Client: The target is PTS sugar transporter subunit IIA from Faecalibaculum rodentium.

Target sequence: MLIGRFSKSEKEKKAQEKKLKEIPAVKAEPNVVYSPVKGRAAFITECSDPVFNQKSMGDGMVFIPEEELIVSPVNGTVMMVFPTKHAIGIRTEEGTELLIHMGLNTVSLEGRPFELYVGEGDTVKAGQKIARMDLKAIEAEGLSTETPVVITSMQAVTVQNTGTVNWGDSVMTITQKD

Starting binder: VIRSSYMVYFADVASQLLRLEREGGDVEEYVEEVLASVDDIDVSDEDVERFAERVLGRASPRLAERFLEAFRRLRR

Folding the sequences together gives this model.
């Protein structure tokens, strides 16, 4: 029986969540996507990975986090958590599907740099803490921390803000199909 | 429509293949590993070919052809 171990692990996990910065409340608006990171934001075409920069996975943006905390960019439901924890799929309240891909080629790290605070089926709100991304561990492996956020349901986006961003800044809007 | 976890899996495969080609790594060995894993994850042959043509092929037609050749060889 591992009851005591689970209790200690949960305590440590909650302590880590408390040490993460508090994020201002986000007044989420329909079809608006908010920054999941504190760091930098750019057009998806500026991503260094051709799979993402050619929009094969959809239109969107690439983020370069400067802090480990990742928050939900939308109100919605977590529809997919990849087994290695580097990718999270969310369906918005409007039915749009987006993918958050933490780092590039980071599937090869087998989940080690990632801690998730949500699972499949969870309802999330924009600005809600969803993951921790160990930037130093990823960089120590020679991998990029670039983090695509792409609309896998293939709606177009209009980018509103690039450059320096904080968690919960509005960054792009989704154009719904007629 | 949220695509299956296979969409993410194949995107990562494409990214890894492109990285290996760029850095002079062993592309053929990785292709063999991917194809062995495809049998384990219950993906249709059509889905594998769609990945190679639409995702990998957009980024590198050469890698897509190598991948498809290996895939078809293993399916014989």

Consultant: All structures and changes in binding here are computed predictions, and none has been checked by measurement.

Client: What do V1H and A11D do to the binder?

Consultant: The variant is predicted to bind far worse, with no reliable placement on the target. V1, at the N-terminus, has no lasting contact, but A11 in helix 1 rests against target M57. Putting a charge beside that methionine may be costly, though the two substitutions are not tested separately.

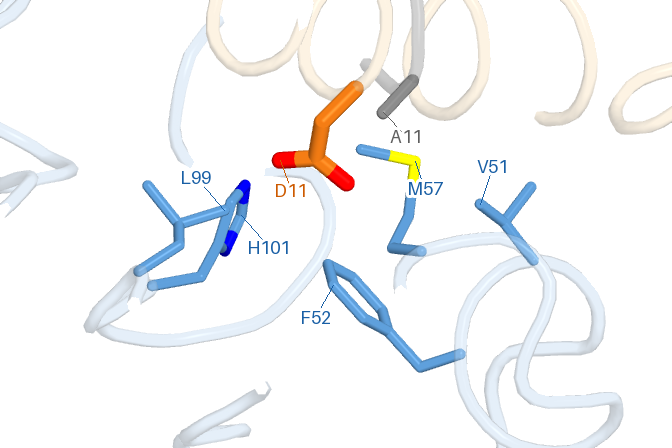
A11D near target V51, F52, M57, L99 and H101, with the old side chain gray, the new one orange and target residues blue. In every panel, a dashed line is a polar contact in that particular model; some don't hold up in repeat predictions, and the text doesn't count them.

Client: What about V1S with E28D?

Consultant: Predicted binding is improved, making this the best design so far. S1 gains a backbone-to-backbone hydrogen bond with target M79, while position 28 in helix 2 stays out of the interface. The bond may help, but it does not use the serine side chain, and either substitution could be responsible.

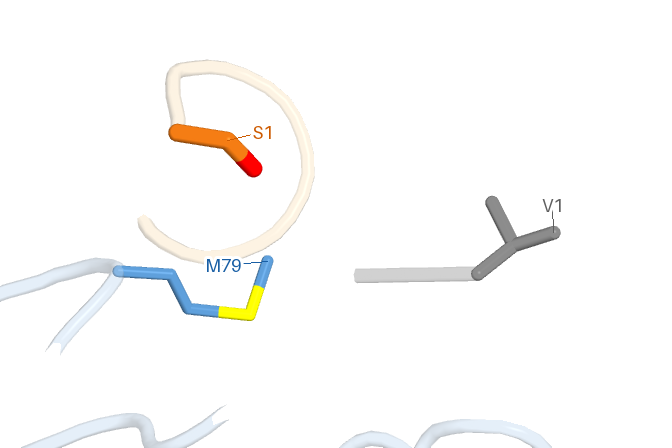
V1S beside target M79, with the old binder superimposed on the new pose.

Client: How do V8I and Q16E, both in helix 1, fare on that design?

Consultant: Predicted affinity is lower. V8 sits against target F82, A87 and L99. The larger isoleucine trades A87 for M80, and the binder loses both the S1 bond and the contact of S4 with M80, perhaps because the helix is nudged aside. Position 16 only grazes target N105 either way.

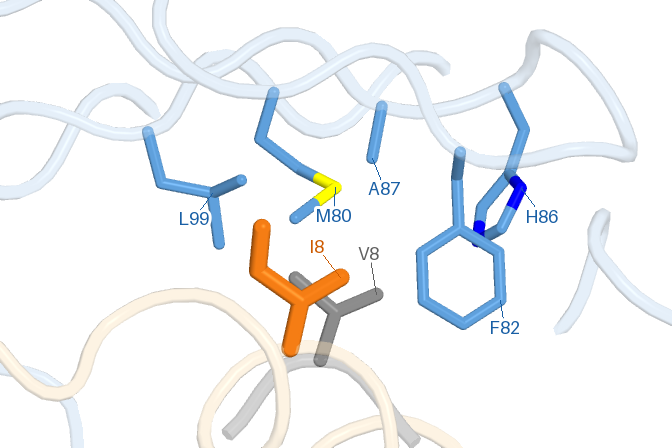
V8I among target M80, F82, H86, A87 and L99.

Client: And V8M, A11Q and V55D?

Consultant: These are predicted to destabilize the complex greatly, and the binder sits differently. M8 keeps target L99 but reaches M57 and T152 instead of F82 and A87. Q11 loses alanine's contact with M57, and D55 in helix 3 loses valine's faint touch on target V51 and S56. Longer side chains at 8 and 11 may not fit the original arrangement.

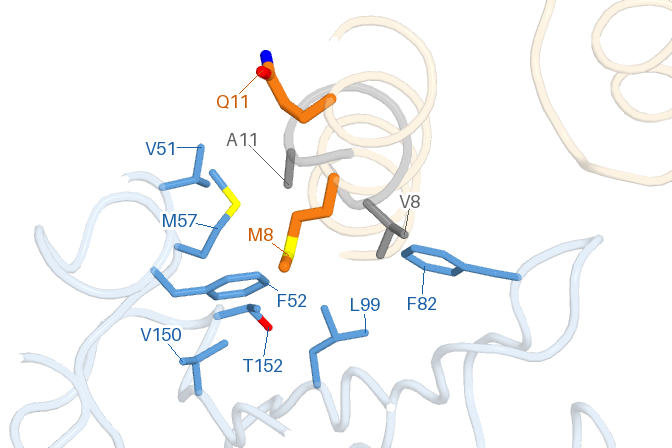
V8M and A11Q with target V51, F52, M57, F82, L99, V150 and T152.

Client: What happens with R3Y and A11P?

Consultant: Predicted binding is sharply reduced, and no dependable pose emerges. R3, in the N-terminal loop, has no stable contact to lose. Proline lacks the backbone NH that a helix needs, so it plausibly distorts helix 1 where A11 meets target M57.

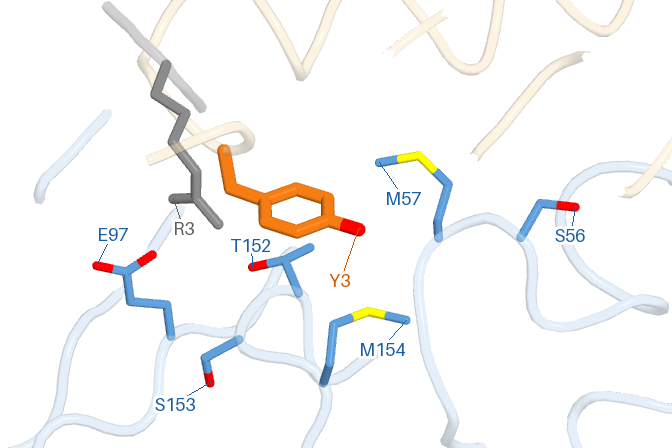
R3Y with target S56, M57, E97, T152, S153 and M154.

Client: Suppose helix 1 takes S5H, S15R and Q16N.

Consultant: That version is predicted to bind much more weakly. H5 presses on target M80 and F82, which serine only brushes, and N16 loses touch with target N105. R15 replaces serine's hydrogen bonds to target D49 and N105 with a salt bridge to D49. Although binder R54 gains target M154, M7 loses target T152, and D12 loses its hydrogen bonds to target H86 and H101. The new contacts apparently cannot make up for those losses.

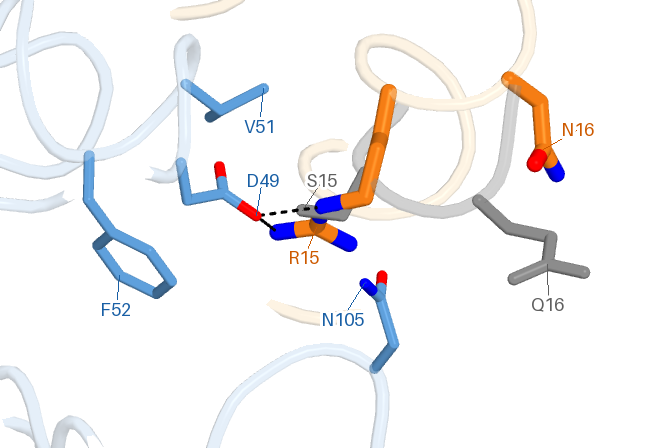
S15R and Q16N near target D49, V51, F52 and N105.

Client: What comes of M7A and R58H?

Consultant: The pair is predicted to bind worse. M7 in helix 1 lies against target M57 and T152, whereas alanine scarcely reaches M57. In the loop after helix 3, histidine loses arginine's hydrogen bond to the backbone of target Q54. The S1 and S4 contacts also disappear. Both replacements may simply be too short.

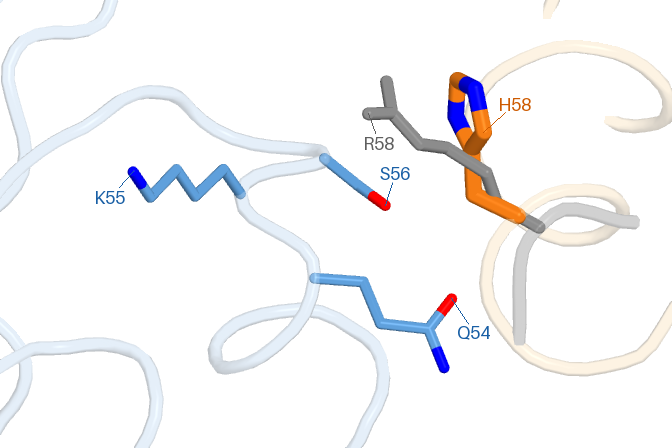
R58H beside target Q54, K55 and S56.

Client: How about S4L, S5D and M7L in helix 1?

Consultant: Together they are predicted to stabilize the complex, and they carry forward into the best design so far. Where S4 meets only target M80, L4 spans M79, M80 and T152. D5 settles closer against M80 and F82, and L7 retains M57 and T152. Binder R54 also gains hydrogen bonds with target S56. Leucine covering the two methionines is an appealing explanation, but this round cannot divide the credit.

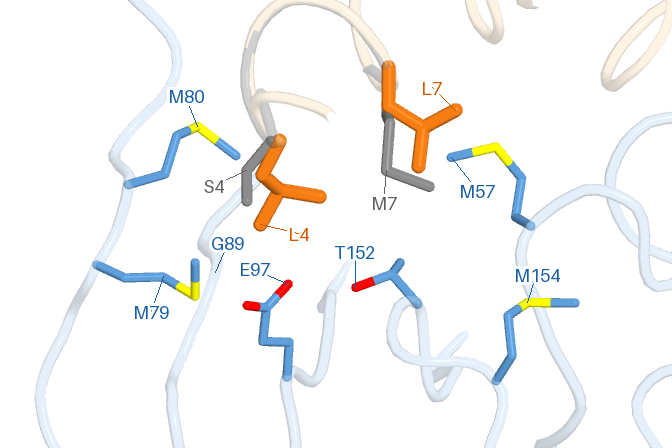
S4L and M7L with target M57, M79, M80, G89, E97, T152 and M154.

Client: What is the effect of Q16L with F71Y?

Consultant: Predicted affinity drops. Position 16 still just skims target N105, and position 71 in helix 4 stays clear of the target. Binder V55 even gains contact with target V51, so the contacts do not explain the decline.

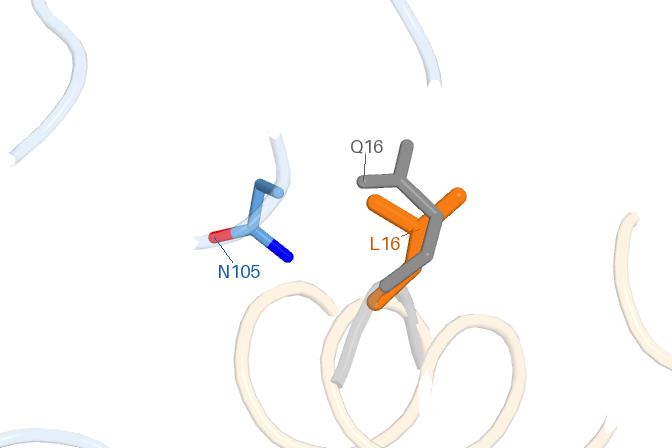
Q16L beside target N105.

Client: And Y9F with A14Y, both in helix 1?

Consultant: Predicted binding is greatly reduced. F9 leans on target F82 as tyrosine does, and Y14, like alanine, hardly meets target V51. Binder R54 loses a hydrogen bond to target S56, while V55 and A59 gain contacts with target V51 and Q54. The bulk at 14 might disturb the binder's own packing, but these small shifts leave so large a loss unexplained.

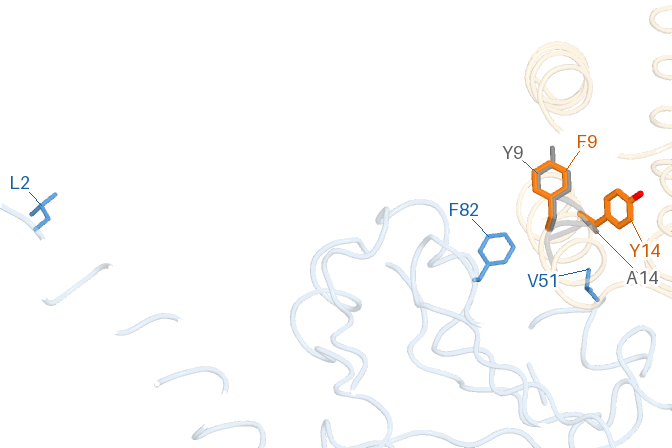
Y9F and A14Y with target L2, V51 and F82.

Client: What do L7M and D12K give?

Consultant: The design is predicted to bind far more weakly and finds no convincing pose. Methionine at 7 reaches target M57 and T152 in earlier designs, so suspicion falls on D12K. In the middle of helix 1, D12 hydrogen-bonds to target H86 and H101 and touches V107. Lysine is longer, oppositely charged and unable to accept those bonds.

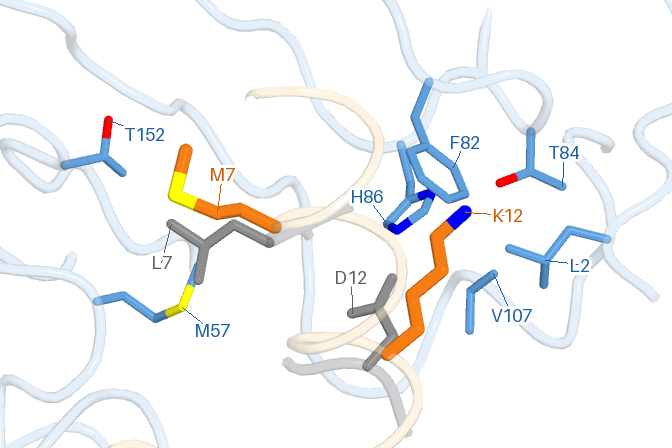
D12K and L7M with target L2, M57, F82, T84, H86, V107 and T152, the variant superimposed on the earlier design's pose.

Client: What about Y9A, S15N and A59G?

Consultant: Predicted affinity is much lower. A9 still touches target F82, though with no ring to offer. N15 keeps the hydrogen bond to target D49 and adds V51. In the loop, G59 exchanges alanine's contact with target P50 for a backbone hydrogen bond to Q54. Binder R54 and V55 gain contacts too, so lost nonpolar surface at 9 and 59 is only a possible cause.

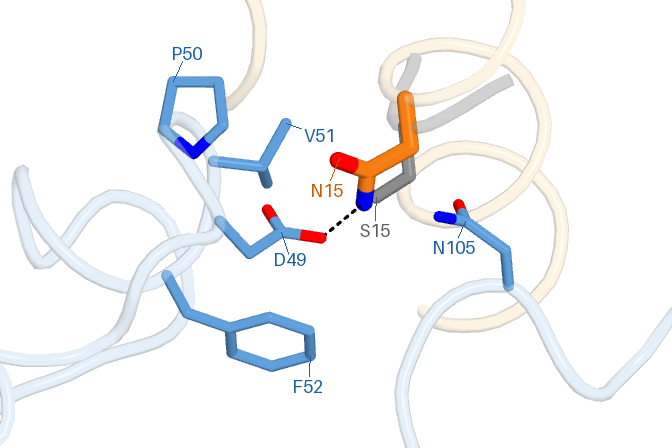
S15N near target D49, P50, V51, F52 and N105.

Client: How does the binder respond to L7K and R54N?

Consultant: Predicted binding is essentially unchanged, so neither is kept. K7 gives up leucine's nonpolar contacts for a salt bridge with target E97 and a hydrogen bond to the T152 backbone, and binder L4 also reaches E97. In helix 3, N54 loses arginine's hydrogen bonds with target S56. Gains and losses may cancel, or both may be minor.

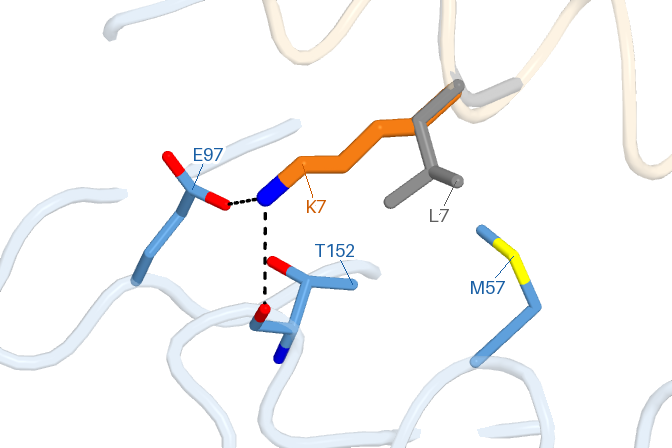
L7K with target M57, E97 and T152.

Client: And Y9W, L18I and R58K?

Consultant: Predicted affinity stays about level, and the best design so far stands. W9 keeps target F82, and I18 in helix 1 keeps target P50. K58 lies against target S56 instead of bonding to the Q54 backbone, while binder V55 gains a backbone hydrogen bond to S56. Each replacement retains the original's chemical character, which may be why the set is tolerated.

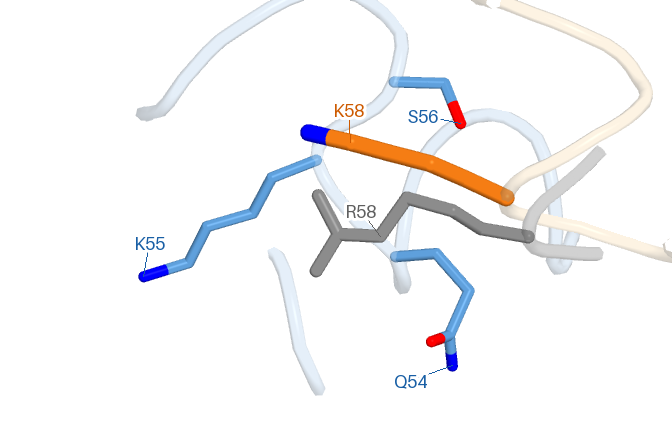
R58K beside target Q54, K55 and S56.

Client: What follows from R54S and A59R?

Consultant: They are predicted to destabilize the complex. S54 loses the hydrogen bonds with target S56, while R59 keeps target P50 and adds Q54, and binder V55 gains target V51. Those bonds also vanish with R54N at no net predicted cost, so their loss need not be the whole explanation.

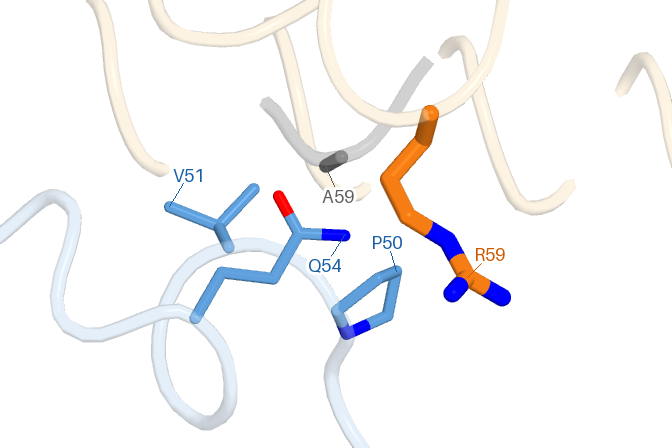
A59R near target P50, V51 and Q54.

Client: What do E21H and F51Y do?

Consultant: This variant is predicted to bind more tightly and becomes the best design so far. Neither binder position 21 in helix 1 nor 51 in helix 3 holds a contact with the target, before or after. An indirect effect through the binder's fold or charge is possible, but the contacts offer no reason.

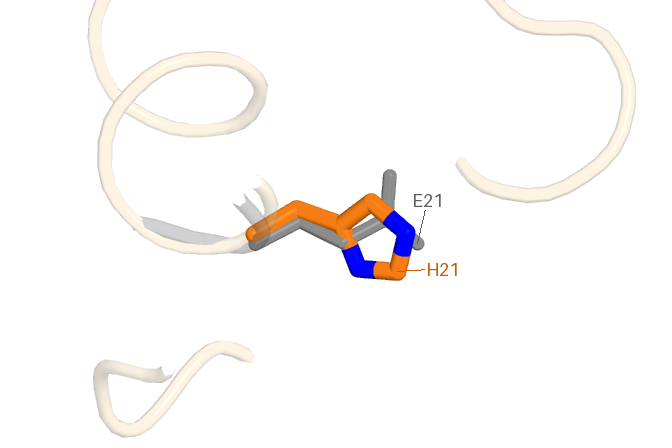
E21H, with no target residue close enough to be drawn.

Client: How do V8L, D12G and R19S in helix 1 turn out?

Consultant: The result is predicted to bind much worse. G12 loses every contact aspartate makes with target H86, H101 and V107, and glycine also tends to loosen helices. L8 adds target M57 to F82 and L99, while S19 loses arginine's light touch on target N105, G142 and L143. Binder L4 shifts from target M79 to L99, and Y9 leaves F82. Losing the histidine bonds is a likely contributor.

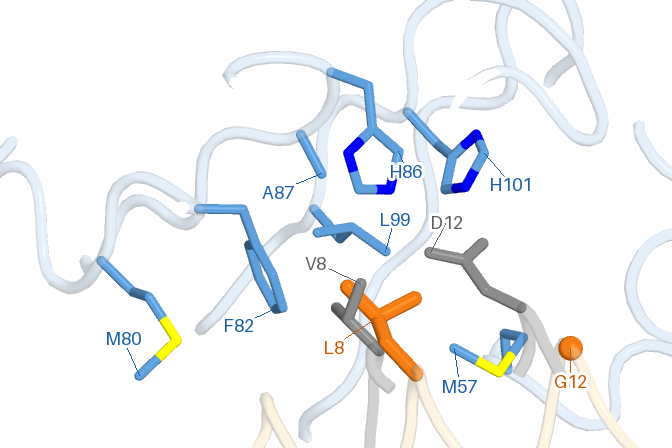
V8L and D12G with target M57, M80, F82, H86, A87, L99 and H101.

Client: Which design is best overall?

Consultant: The one carrying V1S, S4L, S5D, M7L, E21H, E28D and F51Y. It is predicted to bind far better than the start, with a confidently modelled interface.

Final sequence: SIRLDYLVYFADVASQLLRLHREGGDVDEYVEEVLASVDDIDVSDEDVERYAERVLGRASPRLAERFLEAFRRLRR

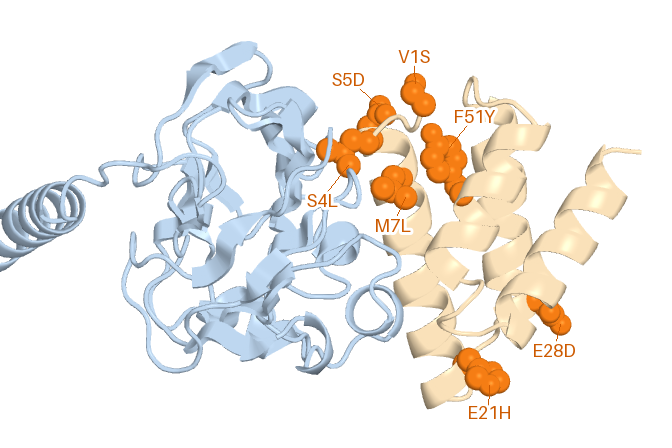
The whole final complex, with the target pale blue, the binder pale orange and side chains that differ from the start as orange spheres.

Client: So what does this target want from a binder?

Consultant: The predictions favor a helix 1 that lays nonpolar side chains over the target's methionines and neighboring hydrophobic residues: leucine at 4 against M79 and M80, leucine at 7 and alanine at 11 against M57, and valine at 8 against F82 and L99. Lysine, reaching target E97, appears tolerable at 7. They also favor aspartate at 12 for target H86 and H101, serine at 15 for D49, tyrosine or tryptophan at 9 for F82, and leucine or isoleucine at 18 for P50. At the interface's edge, binder R54 and R58 bond to the target backbone around Q54 to S56 but seem more replaceable, and A59 adds cover on P50.

Substitutions always come in groups here, so each warning is an inference. The predictions argue against enlarging positions 8, 11, 14 or 15, putting proline in helix 1, trimming 7 or 9 to alanine, and especially removing the aspartate at 12.